# Ranking antibody variants against a cold-shock protein

Target, a cold-shock protein: MSERITGTVKWFNSEKGYGFIAREGGADVFVHYSAIDGAGFRNLAEGEQVEFTVEQSPKGPQAANVTKVGGPVTDDTFDFS

Starting antibody Fv: VH: QVQLQESGPGLVKPSETLSLTCTVSGFPVSYYLLHWVRQAPGKGLEWLGVILGDLFTAYNTPFTSRLTISVDTSKNQFSLKLSSVTAADTAVYYCARVRGQALAHWGQGTLVTVSS VL: EIVLTQSPDFQSVTPKEKVTITCRASQSIGIALHWYQQKPDQSPKLLIKHASTLESGIPSRFSGSGSGTDFTLTINSLEAEDAATYYCQQENTNPQTFGQGTKLEIK

Here is the predicted structure of the unmutated complex.
């Protein structure tokens, strides 16, 4: 897993725990919340810029080691109501 | 309302395959992370694995060679198959769904006994 | 694999007292720790998510705290219905793991 790329979060559903990252020149990449690096609640916002690697899996490509470009993870609010 | 219910045979012979189904309602089976967790009698909870439709699967390390989790969208079900069972696989098996990142919705559980 | 170690394994407690259960992770898991209650012959029930957030419908006498490796579940003014086994669970890293459980009995 050598090449890190930049993409834009297309959507991420915090209740479901997954989403998709749009990238230049390729299909959208699946992201599971466990692939998001950080100490707080693992969430992504639509339109957020992220850096990640693409790993191949039996189910297709998925994001790994996802970090937010230009900042830490979001605020510590974790209400899912 | 979100509901999950396990079903399958309660008795399985050693060396055979344990097969369970979880029927879900109140949500489409393919759009949510769905887990299997088991509990041997008198013991703690053990995570087995998770599936998200045709997008993602993860299994607990000791089970990677014996465990298959799959989804049947037409029946709104997901299933567990555990091959080559022994008495150590005797447990109550639970299916569960996350809310956010925690297991908020659980089935009632089904006891499977592995015995000759 | 991240090992979660709960303490104590078992505790006999008096109603209306404060009870503290700890969970220690073998490596940092941030706040990716959840607490469950399980009564005999019942499914686990989510109490606390992300270390400190009370699940909807859970009595306010339950609270959680901690981050990193050291976590605490607190029951203020224990009630008889709180007799159960309590589990911590981490989902920071697959495979997800549970603590061994803490059984509370009421005297």

The site is rich in aromatic residues. Tyr18, Phe20, Phe30 and His32 lie on the target's strands, Tyr33 sits in a helix, and loops supply Phe41, Phe78 and Phe80, along with the charged Glu15, Lys16, Arg42 and Lys59.

Antibody residues carry H: for the heavy chain or L: for the light chain, and target residues have no prefix. Numbering runs sequentially along each chain. All structures and binding outcomes here are computed rather than measured.

## Design 1: L:Asn92 to Tyr

Changing L:Asn92 to Tyr is predicted to improve binding. The starting antibody cannot be placed reliably on the target, whereas this variant can, with the backbone of L:Tyr92 in CDR-L3 hydrogen bonding to Arg42. A backbone bond does not require tyrosine, so the contact leaves the gain unexplained. This becomes the best design so far.

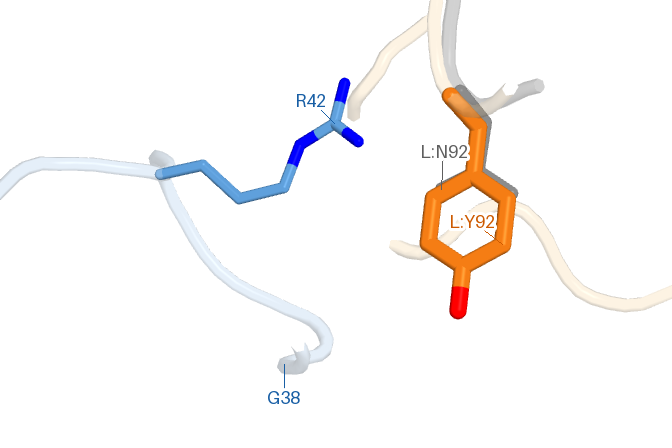
L:Asn92 to Tyr near Gly38 and Arg42, with the old side chain in gray, the new one in orange and target residues in blue. Each close-up shows one of several predicted models, with close polar atoms joined by dashes; the discussion ignores those that don't recur across predictions.

## Design 2: H:Leu55 to Ser

The H:Leu55 to Ser variant looks, in prediction, like a far worse binder than the best design so far. This CDR-H2 leucine rests against Phe20 and Phe30, and with serine no dependable binding pose emerges. A small polar side chain probably cannot cover those rings. Leucine stays.

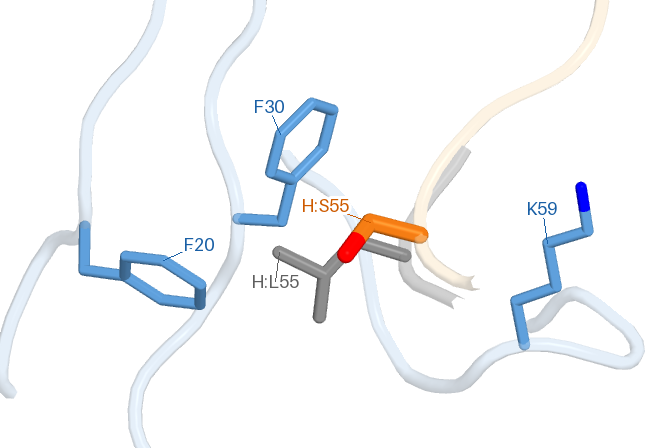
H:Leu55 to Ser, shown with Phe20, Phe30 and Lys59.

## Design 3: H:Ile51 to Leu

For H:Ile51 to Leu, the computed call is no real difference. Either side chain at this CDR-H2 position only grazes Lys59, so moving a methyl branch presumably changes little that the target can feel. Isoleucine is kept.

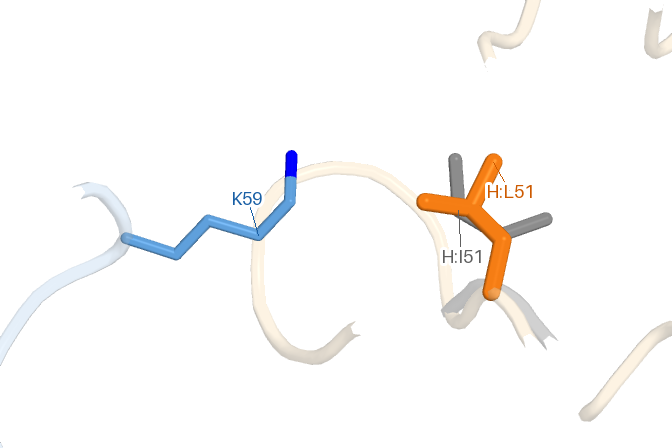
H:Ile51 to Leu beside Lys59.

## Design 4: L:Ala32 to Asp

L:Ala32 to Asp is predicted to disfavor complex formation. The CDR-L1 alanine just reaches Arg42, which might seem to invite a salt bridge, but the aspartate variant has no reliable pose. One possible reason is that a carboxylate here loses water without finding a well-placed partner. Alanine remains.

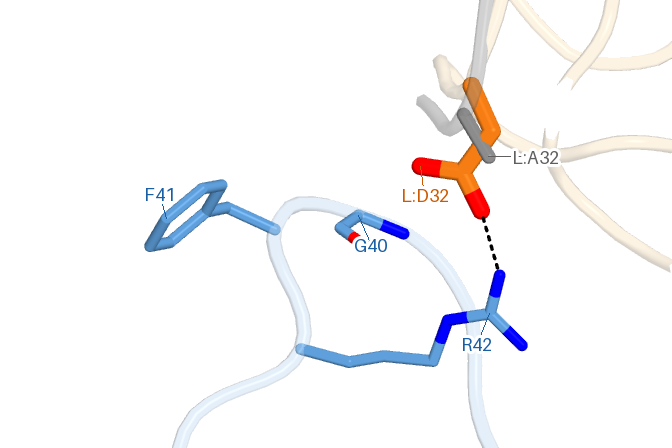
L:Ala32 to Asp, shown with Gly40, Phe41 and Arg42.

## Design 5: L:Tyr92 to Arg

L:Tyr92 to Arg yields a binder predicted to match the best design so far. In place of tyrosine's backbone bond to Arg42, arginine bonds to the backbone of Ile36 and lies against Arg42, bringing like charges together. Arg42 also gains a hydrogen bond from H:Gln101 and loses one to the L:Glu91 backbone. These changes may cancel out, and tyrosine is retained.

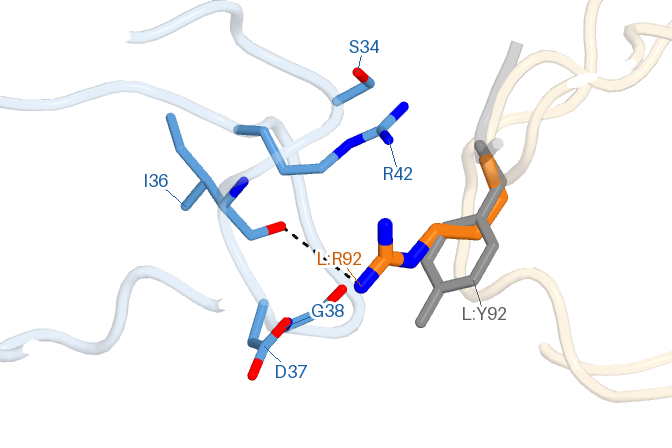
L:Tyr92 to Arg among Ser34, Ile36, Asp37, Gly38 and Arg42.

## Design 6: H:Gln101 to Gly

If H:Gln101 is changed to Gly, binding is expected to weaken sharply. This CDR-H3 glutamine fits against Tyr33 and Phe41 and hydrogen bonds to the Arg42 backbone. With glycine the complex cannot be modelled with confidence, plausibly because those contacts are gone and the loop is floppier. Glutamine stays.

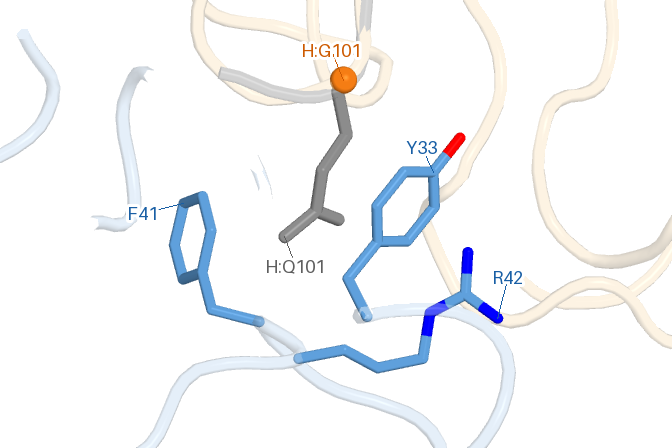
H:Gln101 to Gly, shown with Tyr33, Phe41 and Arg42.

## Design 7: H:Gly100 to Phe

H:Gly100 to Phe greatly improves predicted binding. Glycine at this CDR-H3 position offers only a backbone-to-backbone hydrogen bond with Glu15. Phenylalanine keeps it and nestles among Ser14, Glu15, Phe41, Phe78 and Phe80. Nearby, H:Arg99 gains packing and a salt bridge with Glu15, and L:Lys49 meets Phe80.

The ring appears to fill an aromatic-lined space that glycine leaves empty, shielding hydrophobic surface from water. This is now the best design so far.

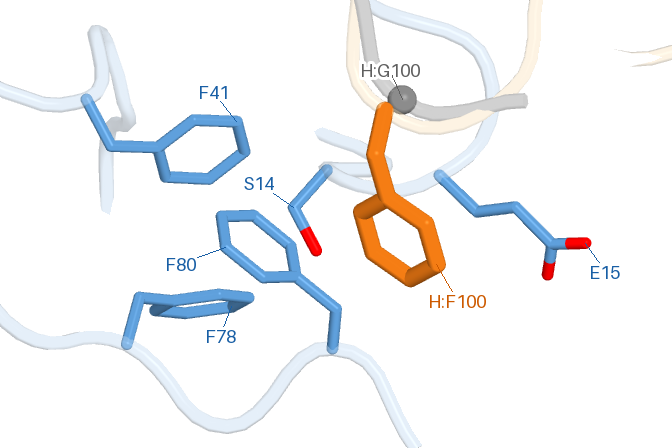
H:Gly100 to Phe with Ser14, Glu15, Phe41, Phe78 and Phe80, the old binder overlaid on the new pose.

## Design 8: H:Leu55 to Gly

The modelled H:Leu55 to Gly variant looks like a much worse binder than the best design so far. Leucine's packing against Phe20 and Phe30 gives way to a faint contact with Lys59, and neighboring H:Phe56 loses its contact with Gln62. As with serine, the likely cost is leaving the aromatic patch uncovered. Leucine is kept.

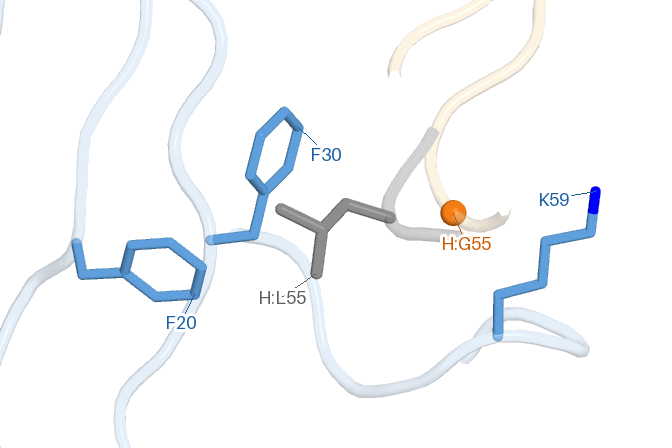
H:Leu55 to Gly, shown with Phe20, Phe30 and Lys59.

## Design 9: H:Leu52 to Phe

For H:Leu52 to Phe, the predicted verdict is far worse. This CDR-H2 leucine contacts both Tyr18 and Phe30, while phenylalanine holds only Phe30. H:Leu55 also loses Phe20, H:Phe56 loses Gln62, and L:Glu91 loses its hydrogen bond to Tyr33, although L:Tyr92 picks up Gly38 and Ala39. Such scattered changes suggest that the larger ring shifts the whole antibody. Leucine remains.

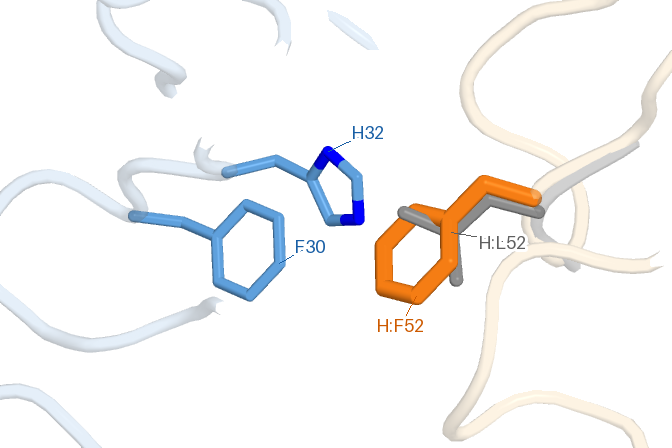
H:Leu52 to Phe with Phe30 and His32, the old binder overlaid on the new pose.

## Design 10: L:Glu91 to Ser

L:Glu91 to Ser is computed to favor complex formation. The CDR-L3 glutamate has a salt bridge with Arg42 and a hydrogen bond to Tyr33. Serine gives these up but keeps the packing against Tyr33 and the backbone bond to Arg42. L:Gln96 now bonds to Tyr33, while H:Phe100 loses its packing with Phe41.

The contacts alone do not explain the gain, though burying glutamate may cost more than its salt bridge repays. Serine joins the best design so far.

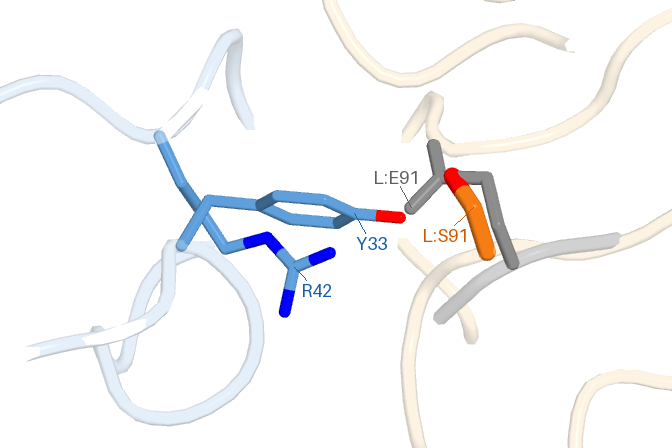
L:Glu91 to Ser beside Tyr33 and Arg42.

## Design 11: H:Tyr31 to Asp

Applied to this binder, H:Tyr31 to Asp yields about the same predicted affinity. Both residues bond to Tyr18 through the CDR-H1 backbone. Aspartate adds a salt bridge with Lys16, while H:Leu33 loses contact with Gly17. The ion pair may be worth little in competition with water, and the substitution is not carried forward.

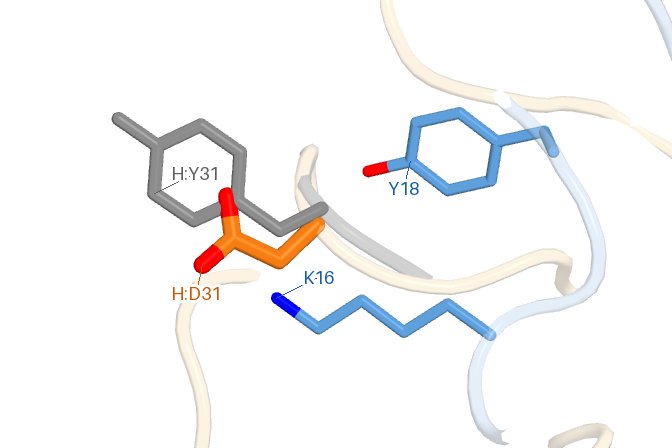
H:Tyr31 to Asp beside Lys16 and Tyr18.

## Design 12: L:Ala32 to Asn

If L:Ala32 is changed to Asn, binding is expected to stay about the same. Alanine skims Arg42, and asparagine extends that light touch to Gly38, Ala39 and Gly40, while H:Phe100 regains Phe41. Tolerance of asparagine hints that aspartate's problem is charge, although that earlier design also carries L:Glu91. Alanine stays.

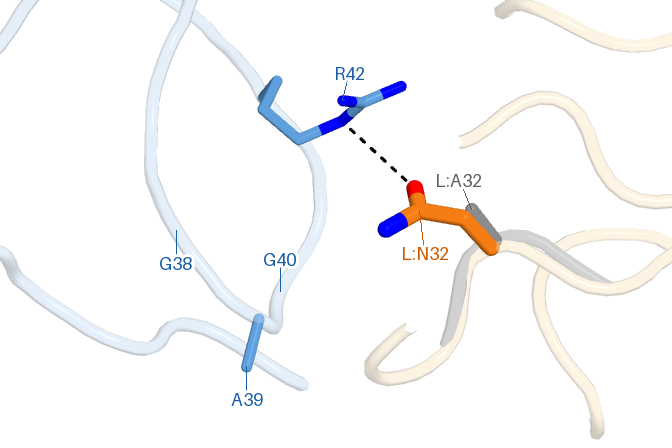
L:Ala32 to Asn, shown with Gly38, Ala39, Gly40 and Arg42.

## Design 13: H:Gln101 to Lys

H:Gln101 to Lys weakens predicted binding. Lysine still meets Tyr33, but trades glutamine's Phe41 packing and bond to the Arg42 backbone for packing against Arg42 and bonds to Asn43 and the Phe41 backbone. L:Ile31 also gains contact with Phe41. A positive charge so near Arg42 may outweigh these additions, and glutamine is retained.

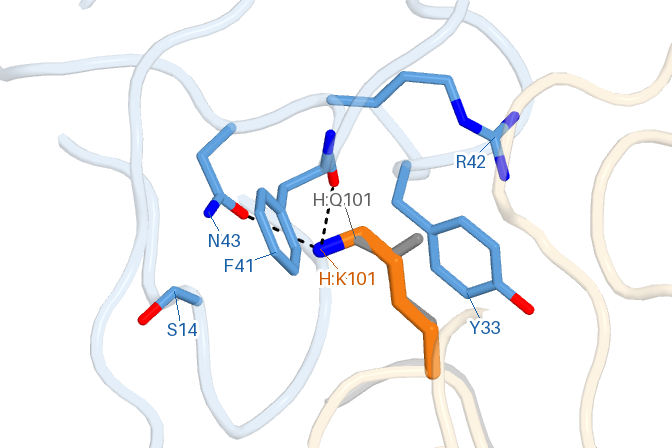
H:Gln101 to Lys among Ser14, Tyr33, Phe41, Arg42 and Asn43.

## Design 14: H:Arg99 to Lys

In prediction, the H:Arg99 to Lys variant looks neither better nor worse than the best design so far. Lysine at this CDR-H3 position still lies against Glu15 but lacks arginine's salt bridge, which suggests that the bridge contributes little. Arginine is kept.

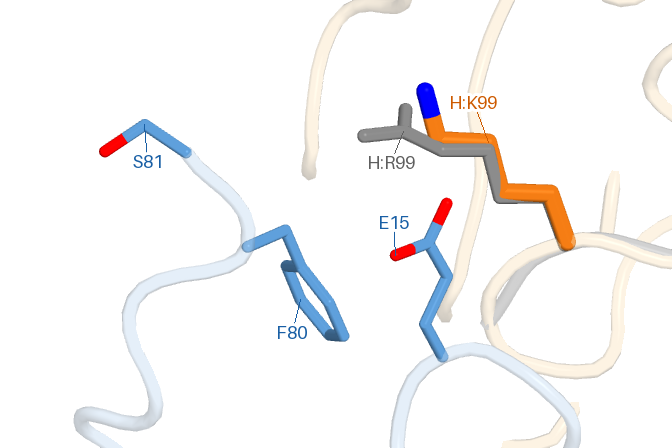
H:Arg99 to Lys, shown with Glu15, Phe80 and Ser81.

## Design 15: H:Gln101 to Arg

For H:Gln101 to Arg, the computed call is worse. Arginine preserves glutamine's contacts, reaches Gly17 and bonds to the Ser14 backbone. However, H:Leu33 loses Gly17 and Tyr33, and L:Ser91 swaps its Tyr33 packing for a backbone hydrogen bond. As with lysine, a longer, charged side chain seems a poor fit, here perhaps crowding its neighbors. Glutamine remains.

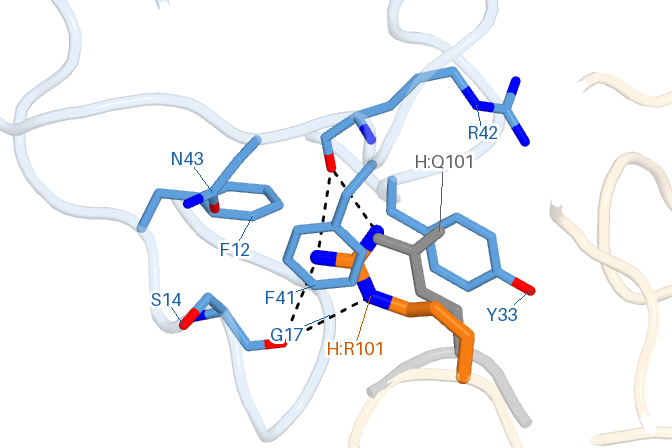
H:Gln101 to Arg among target residues including Ser14, Gly17, Tyr33, Phe41 and Arg42.

## Design 16: L:Asn94 to Phe

L:Asn94 to Phe is predicted to leave complex formation essentially unaffected. The CDR-L3 asparagine brushes His32 and Ser34, whereas phenylalanine rests against His32. That contact may bury too little surface to matter, and asparagine stays.

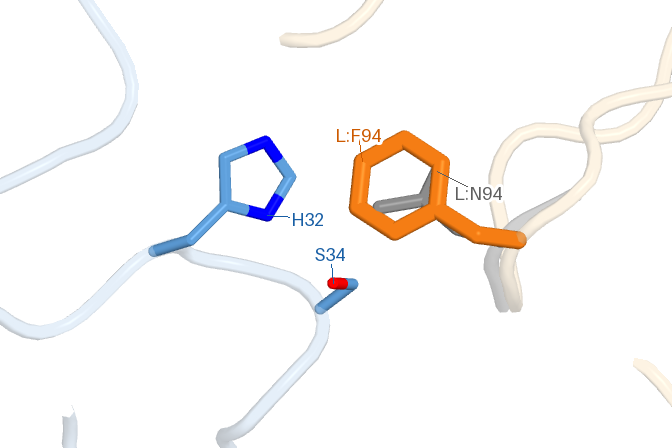
L:Asn94 to Phe beside His32 and Ser34.

## The best design overall

Design 10 is the best overall, combining L:Asn92 to Tyr, H:Gly100 to Phe and L:Glu91 to Ser. It is predicted to bind far better than the start, and its interface is modelled with confidence.

Its sequence: VH: QVQLQESGPGLVKPSETLSLTCTVSGFPVSYYLLHWVRQAPGKGLEWLGVILGDLFTAYNTPFTSRLTISVDTSKNQFSLKLSSVTAADTAVYYCARVRFQALAHWGQGTLVTVSS VL: EIVLTQSPDFQSVTPKEKVTITCRASQSIGIALHWYQQKPDQSPKLLIKHASTLESGIPSRFSGSGSGTDFTLTINSLEAEDAATYYCQQSYTNPQTFGQGTKLEIK

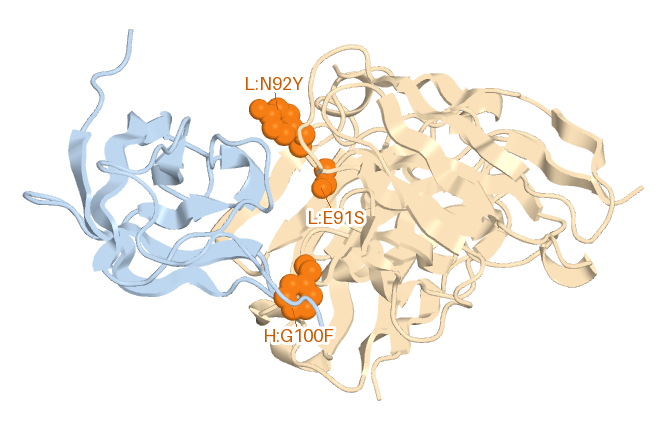
The whole final complex, with the target in pale blue, the binder in pale orange and side chains that differ from the start as orange spheres.

## What this target wants from a binder

The predictions favor well-fitted hydrophobic side chains over the target's aromatic patches. Phenylalanine at H:100, against Phe78 and Phe80, gives the largest gain. Leucines at H:52 and H:55 cover Tyr18, Phe20 and Phe30, and size appears to matter in both directions: avoid phenylalanine at H:52 and serine or glycine at H:55.

Around Tyr33, Phe41 and Arg42, the predictions lean toward neutral residues. Glutamine at H:101 both packs and hydrogen bonds, outranking glycine, lysine and arginine. Serine is preferred to glutamate at L:91, and L:32 accepts alanine or asparagine but fares worse with aspartate. At L:92, tyrosine beats asparagine and arginine does about as well as tyrosine, so a large side chain may be what counts.

H:31, H:51, H:99 and L:94 each tolerate the substitution tried. Salt bridges are a poor guide here: adding one at H:31 or removing one at H:99 hardly changes predicted binding, and the preferred residue at L:91 gives one up. The predictions favor covering the aromatic surfaces closely without disturbing neighboring contacts.